Side-chain replacements in a nanobody designed against cob(I)yrinic acid a,c-diamide adenosyltransferase

Target, from Actinomycetota: MSETEQQREPREQRLRRRSNRERPLLVVNTGHGKGKSTASFGIMLRGWARGYRVGVYQFVKSGKWNVGEQQAAEALGNIDWFKQGDGWTWTVKDLEHSADLAREGWEEVKRRLADETYDMLLLDEFTYPMKFGWVDTNEVVEVLKNRPGFQHVIVTGRDAPPELIEAADLVSEVRKVKHPMDEGYRGQKGIEW

Starting nanobody: EVQLVESGGGLVQPGGSLTLSCAASGFTGSILLMAWYRQAPGKKRELVAGIIDEVDARYADSVKGRFTISRDNAKNSVYLQMNSLRAEDTAVYYCAAIIETEDGDGVGLYWGQGTLVTVSS

Here is the predicted structure of the unmutated complex.
């Protein structure tokens, strides 16, 4: 077989690779505007439609946002949902308990990454445990960058740490104004702004 | 209020075909996913097929190759083309939709009333 047929494959290979199904992504949905939750849920739905095993870890707040999403995830199936927070941190008297829940959640996430239990993990509101120093940002970045196999990870929340943003493959920033988008990966179509 | 209205159910012989339709109305957010579920007597409601946008679809193993889900976003409608029907496909079929809330900060899950499909000689 000539090298020409193997070199012709780069064009065919390029067409196959246009899907990027074989490359795991670290996605960060951050910013102060509405839509972070819906954008992340939309990515999760696409993973679900493609047959992915999906795990969701909710940090800090678990109330209002998760009612419809949990009901939908339960109806869809093949989505595991874990709460690693007990409400609004700013209104909870026992901040040490909130920090313990977040640390326990992060330890579990590390185990699931090491075991490759899921094809996609959504770490909802996970920027707050890092911001508050409950989990170490540098450890998070190292673990996520070095995760085995093909595991997509989506992290959501306000004020994503710069180190996490630098490590991410795709960053979406949802601003309070309706327009604009201003990050290198922000132009990805199909993610709600 | 959000309404999902199914149509197209009925009696059909084994090997026959039916097309189910469902139209969604009464909302302002985006429809993230539309789906068909079914519930046979004495069984749990099960997902038959779901579709995101007009392209990404997932099917239950028992219907792959026989059923096709499609979606018309301009009409807020979802369809289920059922071919090569079998007796075990007899069930009440329900339309479902996951729709973004008005403020864009969550979703809701909504159900239709159901339409009966009977596959019998």

The site is mainly helical, spanning target T38 to R50 and G68 to L76, with neighbouring loops. Binder L32 and L33 of CDR1 rest on the hydrophobic surface around target L45, CDR2 faces target R46 to R50, and CDR3 reaches target T38, F41 and A72. Numbering is sequential along each chain. Every structure, and every gain, loss or lack of change, is computed rather than measured.

Round 1. E100V replaces a CDR3 glutamate that lies against target T38. The variant is a better predicted binder and becomes the parent, the best design so far and the basis for the next comparison. Valine keeps the contact, and binder R58 now also meets target G51. A compact, uncharged side chain is probably easier to bury here than a carboxylate.

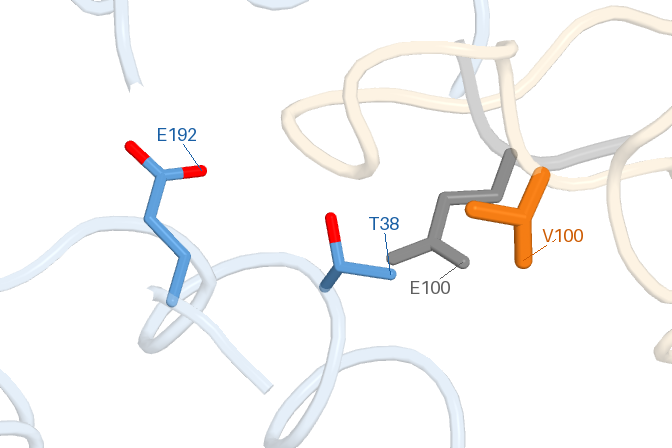
E100V beside target T38 and E192, with the old side chain gray, the new one orange and target residues blue. In every panel, a dashed line is a polar contact in that particular model; some don't hold up in repeat predictions, and the text doesn't count them.

Round 2. In S30P+I52V, the CDR1 serine has no lasting target contact, while the CDR2 isoleucine touches target L45 and R46. The pair is predicted to stabilize the complex and is carried forward. The proline stays off the interface, the valine adds target A49, and binder R58 gains a hydrogen bond to the backbone of target Y52. The smaller valine may let CDR2 settle closer, although neither replacement is tested alone.

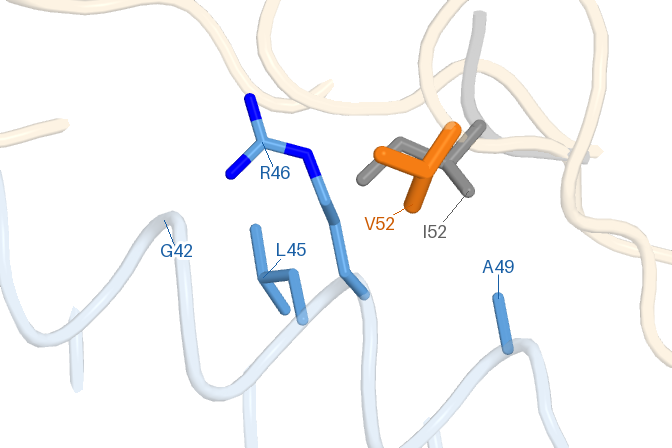
I52V with target G42, L45, R46 and A49.

Round 3. D105E lengthens a CDR3 aspartate that grazes target G35 and T38. Predicted binding is essentially unchanged, and the parent stays. Glutamate forms a salt bridge with target K34, but the cost of desolvating and ordering two flexible side chains may cancel the attraction.

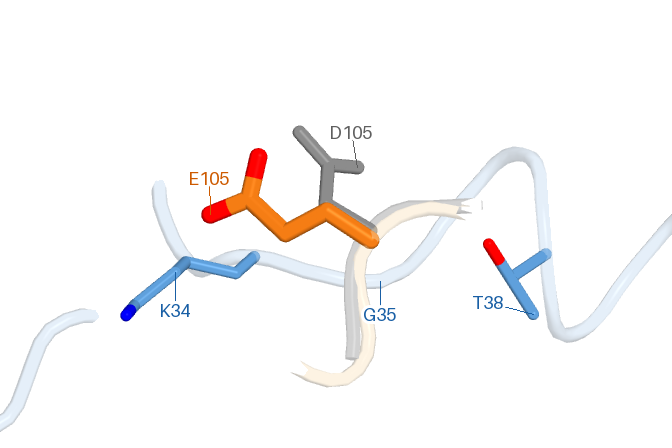
D105E with target K34, G35 and T38.

Round 4. G104A+G106Y replaces two CDR3 glycines: the first brushes target G35 and T38, and the second hydrogen-bonds to that threonine through its backbone. The result is a poorer predicted binder and is set aside. The backbone bond shifts to the alanine, the tyrosine makes little contact, and binder D105 bonds to the backbone of target G35. The loop may need glycine's conformational freedom at one or both positions.

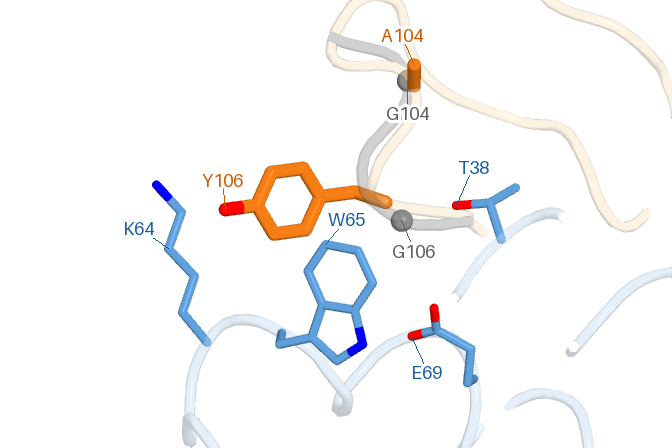
G104A+G106Y with target T38, K64, W65 and E69.

Round 5. L32V+D56T alters a CDR1 leucine resting on target L45 and a CDR2 aspartate salt-bridged to target R50. Together they are predicted to destabilize the complex, so the parent is retained. Valine still reaches target L45, and threonine touches target A49 and R50 without the charge pairing. Either the shorter hydrophobic side chain or the uncompensated loss of the bridge could be responsible.

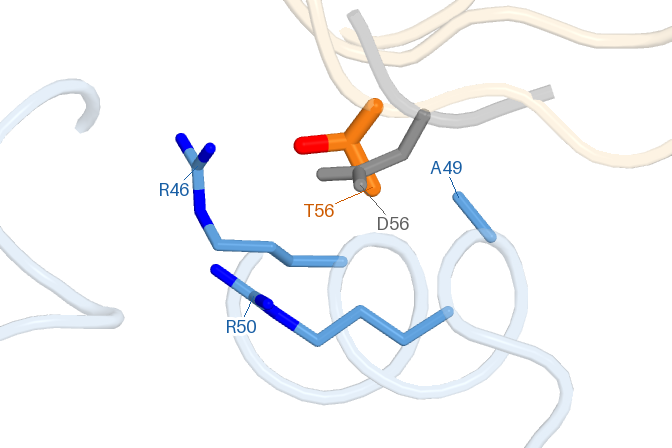
D56T with target R46, A49 and R50.

Round 6. A57I+R58K changes adjacent CDR2 residues. The alanine skims target A49, whereas the arginine contacts target W48, A49, G51 and N78 and hydrogen-bonds to the backbones of target W48 and Y52. This variant is a poorer predicted binder and is dropped. Isoleucine remains peripheral, and lysine keeps only the packing against target W48 and A49. Binder V52 also loses target A49, while binder D56 gains target R46. Lysine preserves the charge, so the loss may reflect the missing guanidinium group, which can bridge several backbone carbonyls.

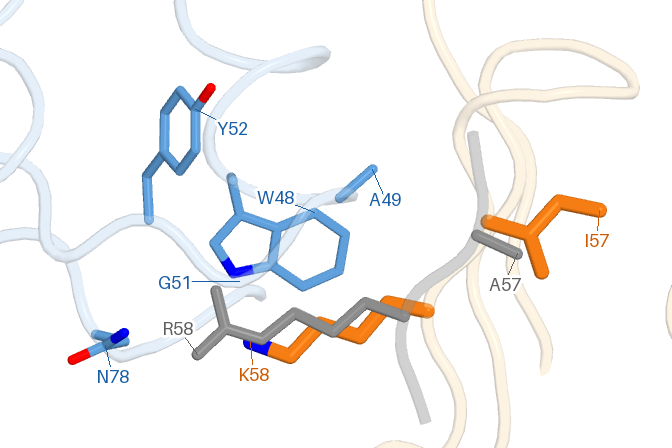
A57I+R58K with target W48, A49, G51, Y52 and N78.

Round 7. L32K+D56G returns to the leucine on target L45 and the aspartate paired with target R50. The predicted complex is destabilized, and the parent stands. Lysine lies against target G42 and L45, while glycine gives up the salt bridge and only grazes target A49. A charge on a nonpolar surface and a missing side chain are both plausible costs.

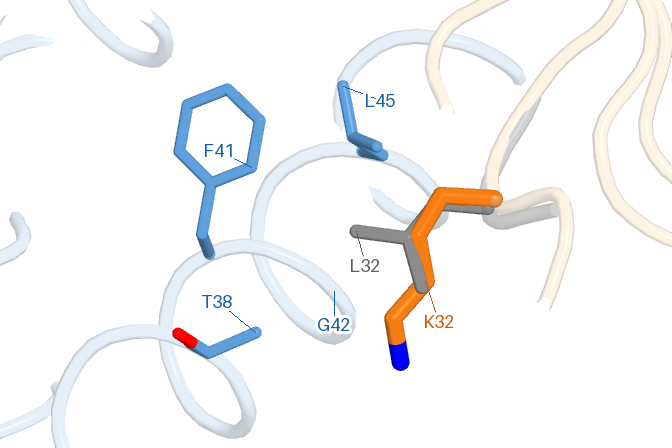
L32K with target T38, F41, G42 and L45.

Round 8. A57Y+R58W puts aromatic rings in place of the alanine near target A49 and the arginine bonded to the target backbone. The variant is a far poorer predicted binder and is discarded. No reliable binding geometry emerges, so new contacts cannot be assigned. Crowding and lost hydrogen bonds are possible causes.

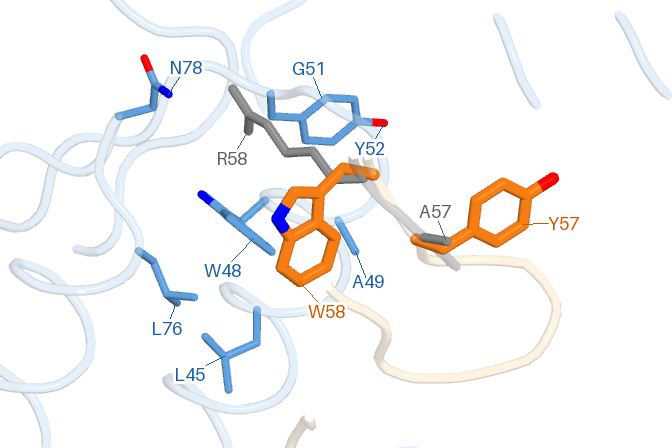
A57Y+R58W laid onto the parent's pose, with target residues including W48, A49, Y52 and N78.

Round 9. V55D+D105E changes a CDR2 valine with no persistent target contact and the aspartate near target G35 and T38. The predicted effect is neutral, and neither replacement is kept. Binder D55 stays off the target, the glutamate touches target K34, and binder D56 picks up target R46. As in round 3, a glutamate reaching this lysine seems to add little.

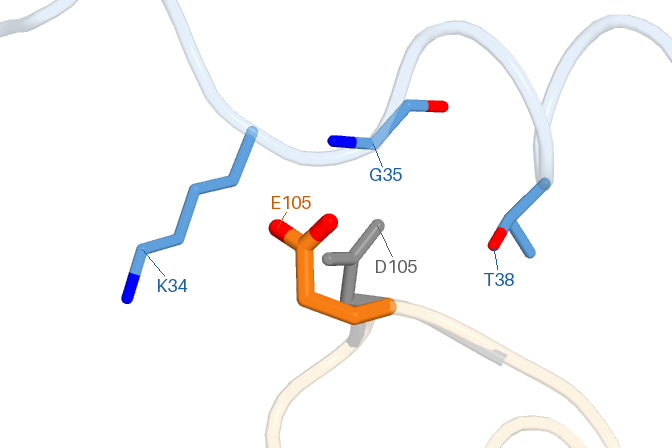
D105E beside target K34, G35 and T38.

Round 10. G50W replaces a CDR2 glycine in marginal contact with target W48. It is predicted to destabilize the complex severely and is not adopted. The nanobody can no longer be placed with confidence. Binder L33, L47 and R58 already surround target W48, probably leaving no room for another indole ring.

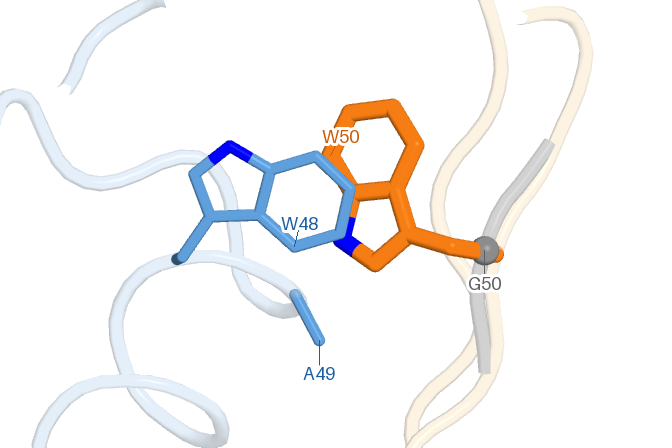
G50W laid onto the parent's pose, with target W48 and A49.

Round 11. P30S+G108N restores the CDR1 serine and replaces a CDR3 glycine; neither old residue steadily touches the target. Predicted binding stays about level, leaving the parent in place. Serine makes no lasting contact, and asparagine brushes target G68 as binder V107 loses it. This hints that the proline contributes little in round 2, though the second replacement could mask an effect.

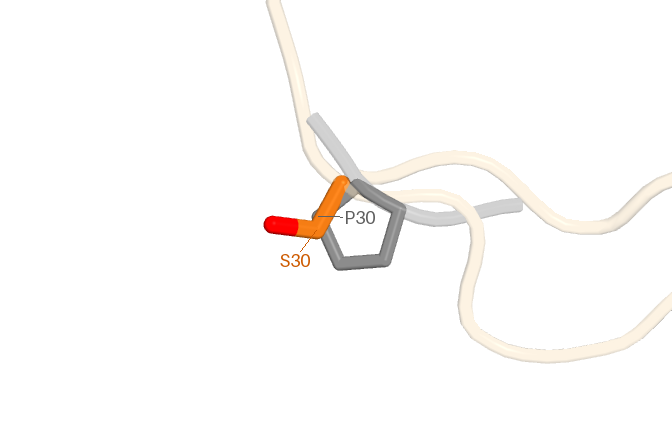
P30S, with no target residue close enough to be drawn.

Round 12. G106P replaces the glycine whose backbone bonds to target T38. A far poorer predicted binder results, and the parent is kept. The modelled arrangement is too uncertain to yield contacts. Proline lacks an amide hydrogen and restricts the backbone, so it may break the bond or distort the loop, consistent with round 4.

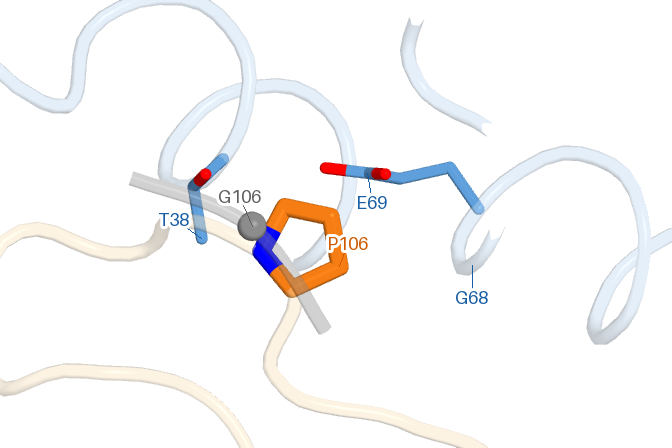
G106P laid onto the parent's pose, with target T38, G68 and E69.

Round 13. L32F+R58L changes the leucine on target L45 and the arginine bonded to target W48 and Y52. The pair is predicted to destabilize the complex greatly and is rejected. Phenylalanine adds contacts with target T38 and G42, while the new leucine retains only target W48 and A49, without hydrogen bonds. Losing the arginine is a likely cause, given rounds 6 and 8, but the ring may also fit poorly.

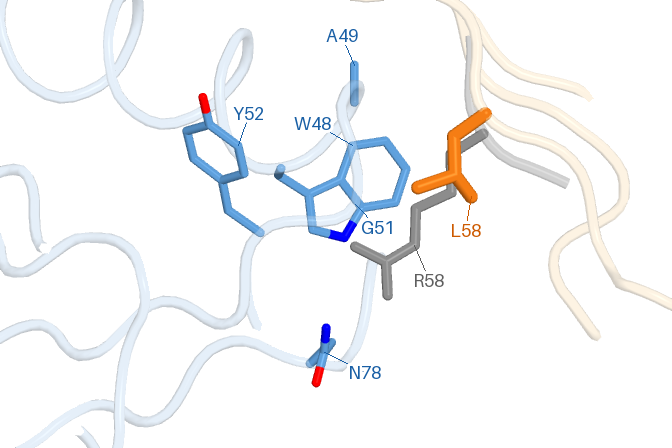
R58L with target W48, A49, G51, Y52 and N78.

Round 14. D56K reverses the charge of the aspartate paired with target R50. The variant is a poorer predicted binder and goes no further. Lysine puts a positive charge near that arginine, probably turning attraction into repulsion.

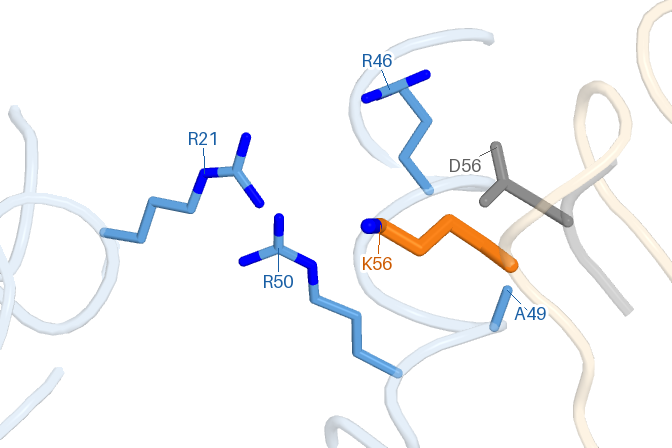
D56K with target R21, R46, A49 and R50.

Round 15. D56L+D105I replaces two aspartates, one bridged to target R50 and one grazing target G35 and T38. The combination is predicted to stabilize the complex and becomes the parent. Leucine lies against target R46 and R50, while isoleucine meets target K34 and hydrogen-bonds through its backbone to target T38. Packing along the aliphatic stems of these basic residues may outweigh the lost salt bridge, though the two contributions cannot be separated.

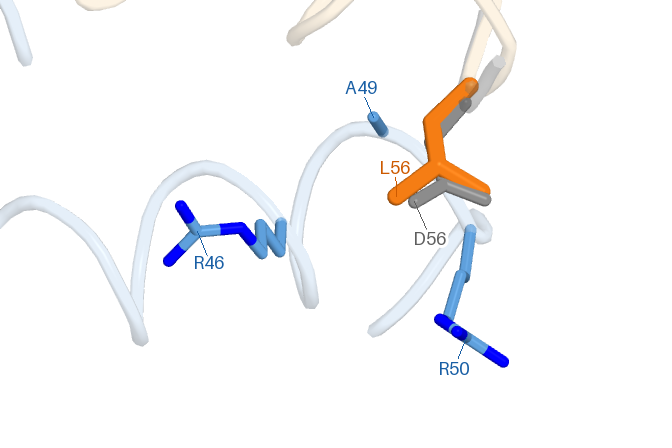
D56L with target R46, A49 and R50.

The best design overall, S30P+I52V+D56L+E100V+D105I, is a far better predicted binder than the start. Its interface is modelled with confidence and includes a salt bridge from binder D53 to target R46.

Final nanobody: EVQLVESGGGLVQPGGSLTLSCAASGFTGPILLMAWYRQAPGKKRELVAGIVDEVLARYADSVKGRFTISRDNAKNSVYLQMNSLRAEDTAVYYCAAIIVTEDGIGVGLYWGQGTLVTVSS

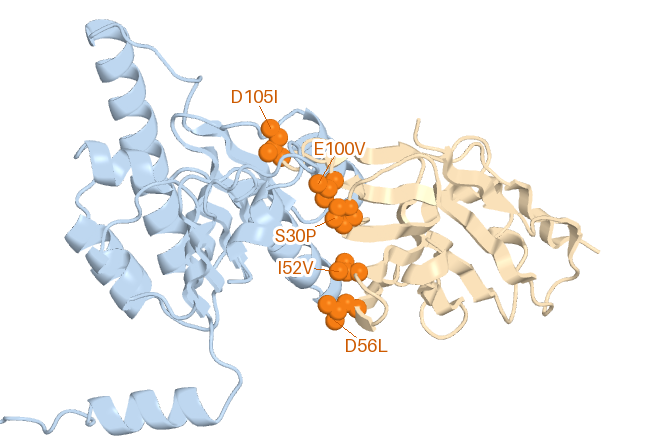
The final complex, with the target pale blue, the binder pale orange and side chains that differ from the start as orange spheres.

The predictions favor a hydrophobic core, with binder L32, L33, L47, V52 and I98 covering target L45, W48, A49 and L76. Binder Y37 bonds to the backbone of target A75, and binder V107 rests on target F41, though most of these positions are never varied. Arginine appears preferred at binder position 58, where it bonds to the target backbone; every variant lacking it fares worse, although each carries a second replacement.

Around this core, the predictions favor aliphatic binder residues: valine at 100, and leucine at 56 together with isoleucine at 105. An added salt bridge to target K34 brings no evident gain. They disfavor a positive charge facing target R50, a bulky replacement for binder G50, and the loss of binder G106, where the loop appears to need a flexible backbone free to hydrogen-bond.